User: The target is a DUF4298 domain-containing protein from Novacetimonas, and the binder is an antibody Fv.

Target: MSSLDETFEQMQQFNRSLEEFSDVLSSTLVELTRFHDEAMAAWDNDQSSMRYNASWQELSEALNLWSTQDAPAYREFIAEKLAILEEYMEAGQ

Starting design: VH: QVQLKQSGPGLVQPSQSLSITCTVSGFSLTNYNVHWVRQSPGKGLEWLGVILADGSTYYNTPFTSRLSINKDNSKSQVFFKMNSLQSNDTAIYYCARSIPSGSYYLDYWGQGTLVTVSA VL: DILLTQSPVILSVSPGERVSFSCRASQSILEYLHWYQQRTNGSPRLLIKYVDDLESGIPSRFSGSGSGTDFTLSINSVESEDIADYYCQQSLNSPLTFGAGTKLELK

Computed backbone of the complex, before any changes:
Amino acid sequence: MSSLDETFEQMQQFNRSLEEFSDVLSSTLVELTRFHDEAMAAWDNDQSSMRYNASWQELSEALNLWSTQDAPAYREFIAEKLAILEEYMEAGQ
Amino acid sequence: QVQLKQSGPGLVQPSQSLSITCTVSGFSLTNYNVHWVRQSPGKGLEWLGVILADGSTYYNTPFTSRLSINKDNSKSQVFFKMNSLQSNDTAIYYCARSIPSGSYYLDYWGQGTLVTVSA
Amino acid sequence: DILLTQSPVILSVSPGERVSFSCRASQSILEYLHWYQQRTNGSPRLLIKYVDDLESGIPSRFSGSGSGTDFTLSINSVESEDIADYYCQQSLNSPLTFGAGTKLELK
Repeated sequence: MSSLDETFEQMQQFNRSLEEFSDVLSSTLVELTRFHDEAMAAWDNDQSSMRYNASWQELSEALNLWSTQDAPAYREFIAEKLAILEEYMEAGQ
Repeated sequence: QVQLKQSGPGLVQPSQSLSITCTVSGFSLTNYNVHWVRQSPGKGLEWLGVILADGSTYYNTPFTSRLSINKDNSKSQVFFKMNSLQSNDTAIYYCARSIPSGSYYLDYWGQGTLVTVSA
Repeated sequence: DILLTQSPVILSVSPGERVSFSCRASQSILEYLHWYQQRTNGSPRLLIKYVDDLESGIPSRFSGSGSGTDFTLSINSVESEDIADYYCQQSLNSPLTFGAGTKLELK
């Protein structure tokens, strides 16, 4: 088949894999948040627990932002490019 | 046994200040965060702010100029003060607890303080 | 601010029926969605955290599901003690926001 057909298939697979990764990351992040919550509740509050919690807050904020904004925007970008490529492939039969 | 007990109901004149004390038991204010939420017929449940275990405070944007939350860890008391009350501040005011991690679900609530701002 | 829209405003059911409460977020909140019960003249009471994690002491007839923007609280067999208002709340972003509530009543 044409290299355009192969490119289209590979872009589709990339977009599906990105969606699957994003879904797993989102559910895992919330699960880790639950475990972090329990650990913090069991830990007598001290300088070490506060520093550890601050590090987790920074990490989780970055991952939550990526999951809710960046990944969806990139998937939408790829979907738009796939639609344009598909139209081009159909027009140039 | 986790409890949050609030000062009683209040009648407040317009432009005056509201003060509520939340006295906690069954946990330490050095380990848990305490939030303030109000409930009114017009706006439902509305988050006002939080004082963290470490003493840091964060306020919902509309209230930053007139809300002050403080605490005394040794007395197990959290102090809520809001200035310049108007009639639309009439609501039930709650204190509520969240876990030390800063996850903001509220697992125990006070009984509420009805605040009526007279005309 | 993240808007939470609850529907319907009122649910009227017979004892023993299954009931479901809807909560829709104005943007994805992943699974940072929590449910509260408030009986007449009572304070809100945490029922479920993180969509489906039942708080200690909550009867197993309560369950939750959903992710992203669409969430459901269910009672599989309504009892008279379940007459209350039910609220959803998100904790992804400050400020915390609540839905307007759904009132559960018996026919």

How does the antibody sit?

Model: It lies against a mostly helical surface. Heavy-chain CDR-H3 meets target D37, M40, N53 and Q57, while CDR-H1 reaches target loop residue N45. The light chain covers target V30, T33, R34, D37, N64, S67 and T68. Numbering is sequential along each chain. All structures and binding effects here are computed, not measured.

User: What does heavy-chain S103R do?

Model: The serine hydrogen-bonds to target D37. With arginine, the design is predicted to bind worse. No reliable pose emerges, but arginine may be too long to reproduce that bond, despite its complementary charge.

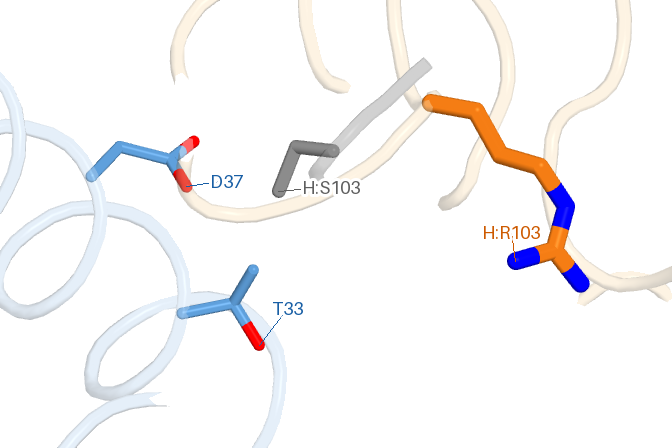
Heavy-chain S103R near target T33 and D37, with the old side chain gray, the new one orange and target residues blue. Throughout, dashed lines are the polar contacts of just the one model drawn; some don't hold up in repeat predictions, and the text doesn't count them.

User: And light-chain L92N?

Model: The leucine rests against target N64. Replacing it is predicted to be very damaging here. The antibody's placement becomes uncertain, perhaps because this version of the interface depends on leucine's packing.

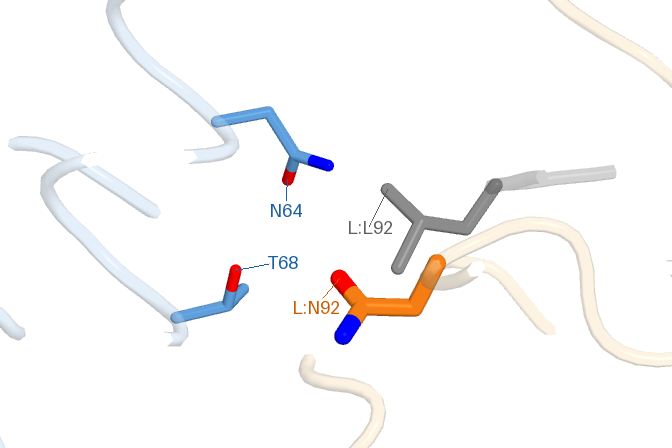
Light-chain L92N beside target N64 and T68.

User: What about heavy-chain S101W?

Model: This serine lies against target D37 and M40, hydrogen-bonding to D37 and, through its backbone, Q57. The modelled interaction gets far weaker, with no dependable pose. Tryptophan probably overfills a snug, partly polar site.

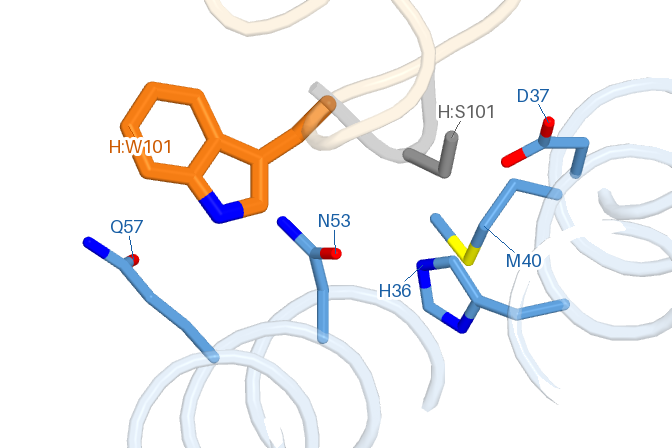
Heavy-chain S101W among target H36, D37, M40, N53 and Q57.

User: Suppose heavy-chain S101G comes with light-chain E31F and L92F?

Model: Besides those serine contacts, the glutamate touches target V30 and the leucine N64. The combination is expected to hurt badly. Its pose is unresolved, and no single change can be blamed.

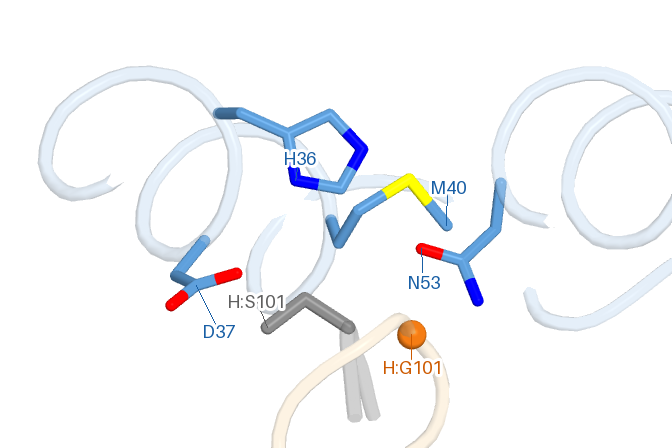
Heavy-chain S101G with target H36, D37, M40 and N53.

User: How does light-chain E31K fare?

Model: The glutamate sits against target V30. Lysine is predicted to be advantageous, so this design becomes the template for further changes. Lysine keeps that contact, light-chain D53 gains a salt bridge to target R34, and light-chain Y32 leaves V30. Reversing a charge near the acidic CDR-L2 may free D53 to pair with the arginine.

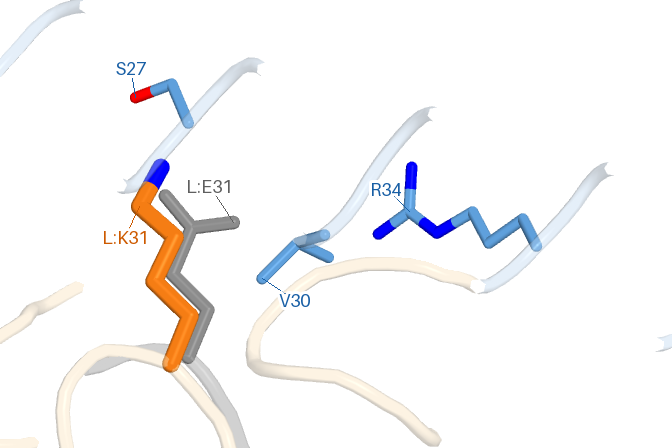
Light-chain E31K near target S27, V30 and R34.

User: What if that template takes heavy-chain S103R with light-chain L30I and Y32F?

Model: The serine bonds to target D37, the leucine lies by S67 and T68, and the tyrosine touches and hydrogen-bonds to N64. Predicted binding is much worse. Without a trustworthy pose, the contacts cannot say why.

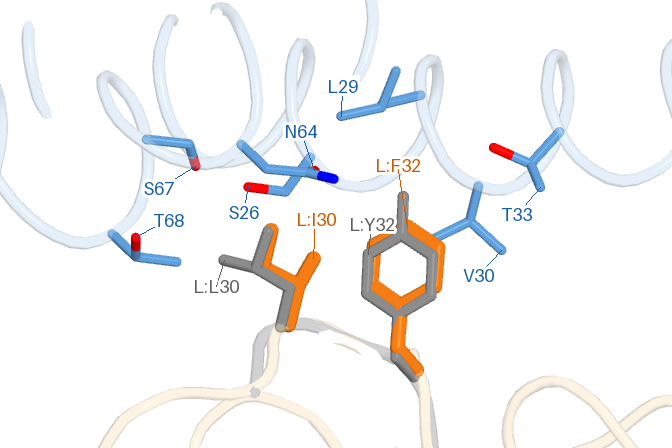
Light-chain L30I and Y32F amid target S26, L29, V30, T33, N64, S67 and T68.

User: And light-chain Y32F alone?

Model: Tyrosine offers target N64 both packing and a hydrogen bond. Removing its hydroxyl is expected to hurt greatly. No clear binding arrangement remains, suggesting that this template relies on the bond.

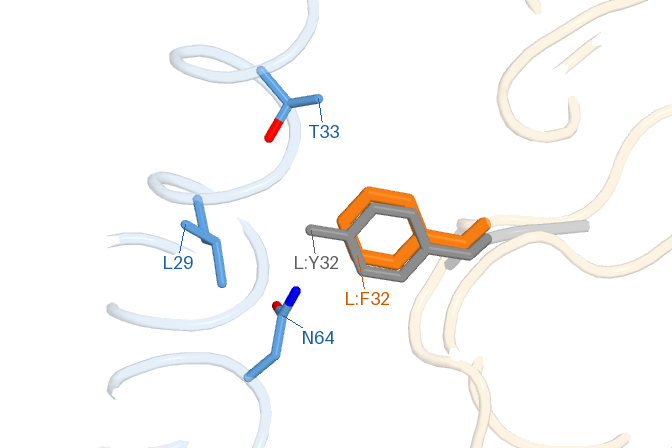
Light-chain Y32F beside target L29, T33 and N64.

User: What happens with light-chain D52Q?

Model: The aspartate forms a salt bridge with target R34. The modelled interaction gets weaker. Glutamine finds no lasting target contact, so the lost charge pairing is the likely cause.

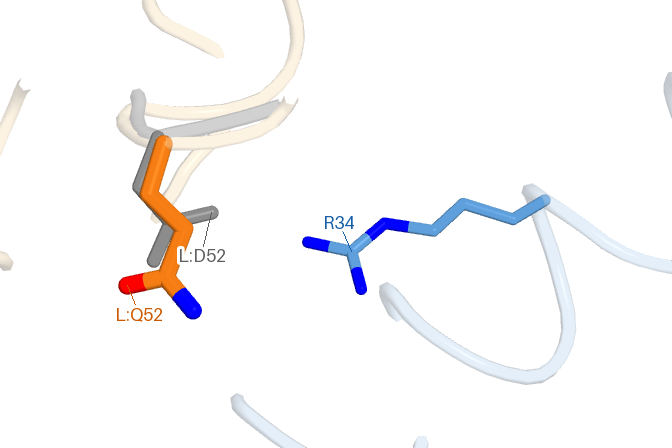
Light-chain D52Q and target R34.

User: How about heavy-chain S103R alone, with light-chain K31 in place?

Model: The template's serine still bonds to target D37. Arginine is again predicted to be damaging. It leans on target T33 instead, and heavy-chain S101 loses contacts with D37, M40 and N53. Light-chain Y32 gains contacts with target T33, and light-chain Y50 with D37, apparently too little to offset the disturbed CDR-H3.

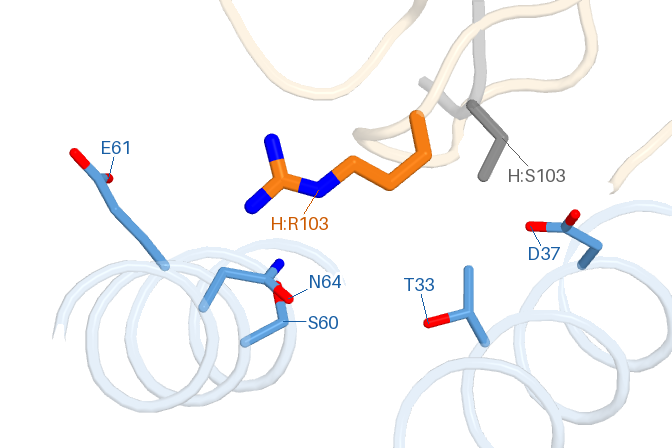
Heavy-chain S103R among target T33, D37, S60, E61 and N64.

User: And light-chain Y50W?

Model: The tyrosine spans target V30, T33 and R34, with a backbone hydrogen bond to R34 and a hydrogen bond to D37. The tryptophan design is predicted to bind worse. It retains everything except the D37 bond, which points to tyrosine's hydroxyl as the useful feature.

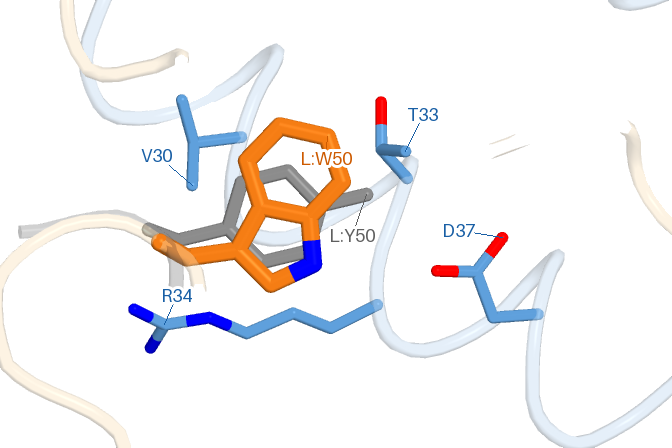
Light-chain Y50W with target V30, T33, R34 and D37.

User: What comes of heavy-chain T30L and P100S plus light-chain Y32H?

Model: The threonine's backbone bonds to target N45, the proline nestles against M40 and A41, and the tyrosine bonds to N64. The modelled interaction becomes much weaker, leaving the template with only E31K. The pose is uncertain, so the cause cannot be traced.

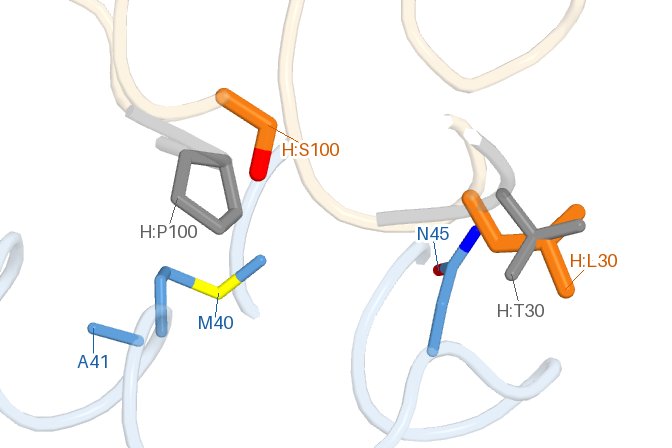
Heavy-chain P100S and T30L, overlaid on the template's pose, near target M40, A41 and N45.

User: What does heavy-chain Y105W do?

Model: The tyrosine only grazes target D37. Tryptophan is expected to help, and it joins the template. It too just brushes D37, so the contacts do not explain the gain.

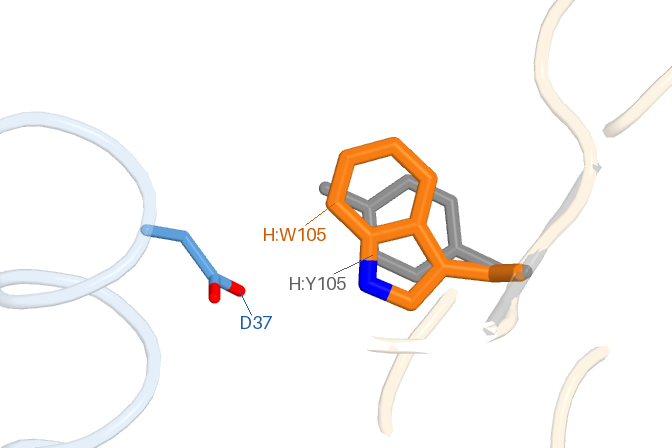
Heavy-chain Y105W beside target D37.

User: Suppose heavy-chain P100D comes with light-chain S28L and Y32F?

Model: The proline contacts target M40 and A41, the serine skims T68, and the tyrosine bonds to N64. This design is predicted to bind better and becomes the template.

The aspartate hydrogen-bonds to target N45 and, by its backbone, N53. Leucine covers target T68 and P72, and phenylalanine meets V30, T33 and N64. Heavy-chain N31, S101 and W105 gain hydrogen bonds to target D44, H36 and D37 respectively. Meanwhile, S101 loses its backbone bonds to target N53 and Q57, and light-chain D53 its salt bridge. Since Y32F alone was damaging, the new surroundings probably compensate for the missing hydroxyl, though no change can be credited individually.

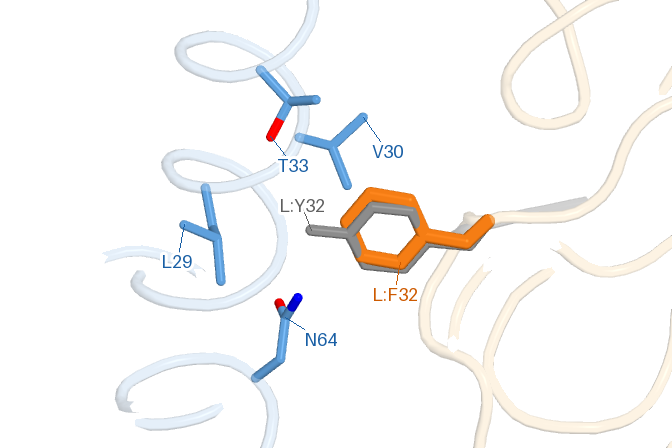
Light-chain Y32F among target L29, V30, T33 and N64.

User: How does light-chain L92F fare on this template?

Model: The leucine still touches target N64. Phenylalanine is predicted to be severely damaging and is not kept. No convincing pose results, possibly because the rigid ring is too bulky there.

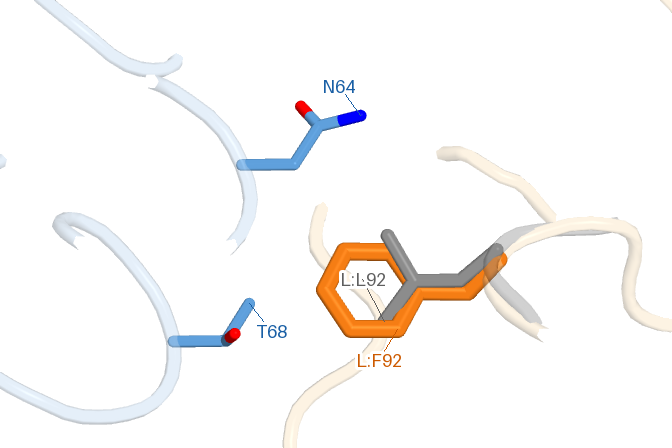
Light-chain L92F, overlaid on the template's pose, near target N64 and T68.

User: What about heavy-chain Y58T with light-chain L30I and L92N?

Model: The tyrosine has no stable target contact, while light-chain L30 meets target S67 and T68, and L92 meets N64. Together the changes are predicted to be advantageous, and all enter the template. Threonine makes no steady contact either, isoleucine touches target S26 and T68, and asparagine hydrogen-bonds to N64. Packing is lost between heavy-chain S101 and target D37, and between light-chain F32 and target N64. L92N hurt the starting design, but it may now replace the bond that light-chain Y32 once supplied. Its own contribution is not isolated.

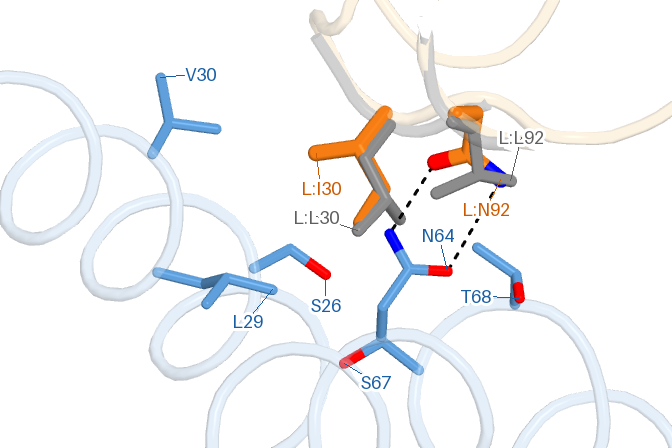
Light-chain L30I and L92N amid target S26, L29, V30, N64, S67 and T68.

User: And light-chain V51A?

Model: The valine makes no persistent target contact. The modelled interaction gets stronger, so alanine is kept. It makes none either, while light-chain F32 leaves target V30 and light-chain Y50 loses its backbone bond to R34. These contacts leave the improvement unexplained.

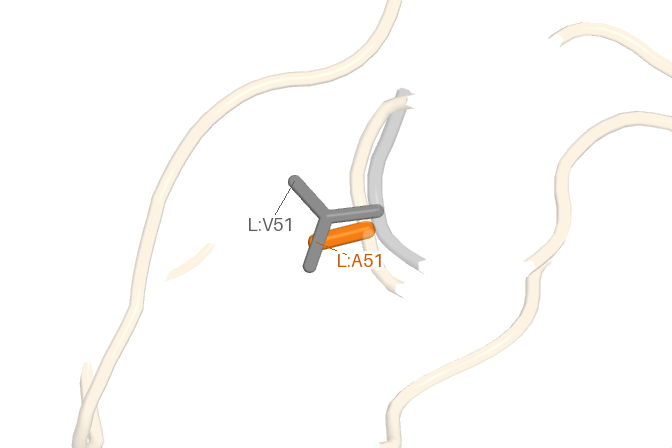
Light-chain V51A, with no target residue close enough to draw.

User: Which design is best overall?

Model: The one carrying heavy-chain Y58T, P100D and Y105W with light-chain S28L, L30I, E31K, Y32F, V51A and L92N. It is predicted to bind far better than the start, with a confidently modelled interface.

Final design: VH: QVQLKQSGPGLVQPSQSLSITCTVSGFSLTNYNVHWVRQSPGKGLEWLGVILADGSTTYNTPFTSRLSINKDNSKSQVFFKMNSLQSNDTAIYYCARSIDSGSYWLDYWGQGTLVTVSA VL: DILLTQSPVILSVSPGERVSFSCRASQLIIKFLHWYQQRTNGSPRLLIKYADDLESGIPSRFSGSGSGTDFTLSINSVESEDIADYYCQQSNNSPLTFGAGTKLELK

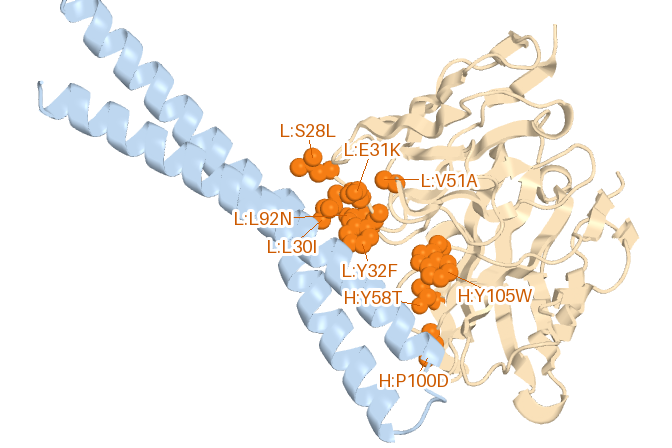
The final complex, with the target pale blue, the binder pale orange and side chains that differ from the start as orange spheres.

User: What does this target want from a binder?

Model: The predictions favor hydrogen-bond donors around target D37: small serines at heavy-chain 101 and 103, tryptophan at heavy-chain 105, and tyrosine at light-chain 50, whose ring also covers target V30, T33 and R34. Polar heavy-chain T30, N31 and D100 engage the target's D44 and N45 loop. Nonpolar side chains supply the packing, with heavy-chain I99 at target M40 and A41, and light-chain L28, I30 and F32 across target S26, L29, T33, T68 and P72.

They also favor lysine at light-chain 31 and a hydrogen-bond partner for target N64, either light-chain Y32 or, in the final setting, N92. Aspartate is preferred to glutamine at light-chain 52, although its salt bridge is absent from the final model.

Expected liabilities are bulk at heavy-chain 101 or 103, phenylalanine at light-chain 92, and loss of the light-chain Y50 hydroxyl. Light-chain Y32F and L92N are each predicted to hurt alone on earlier templates, yet both belong to the best design, so they need judging alongside their neighbors.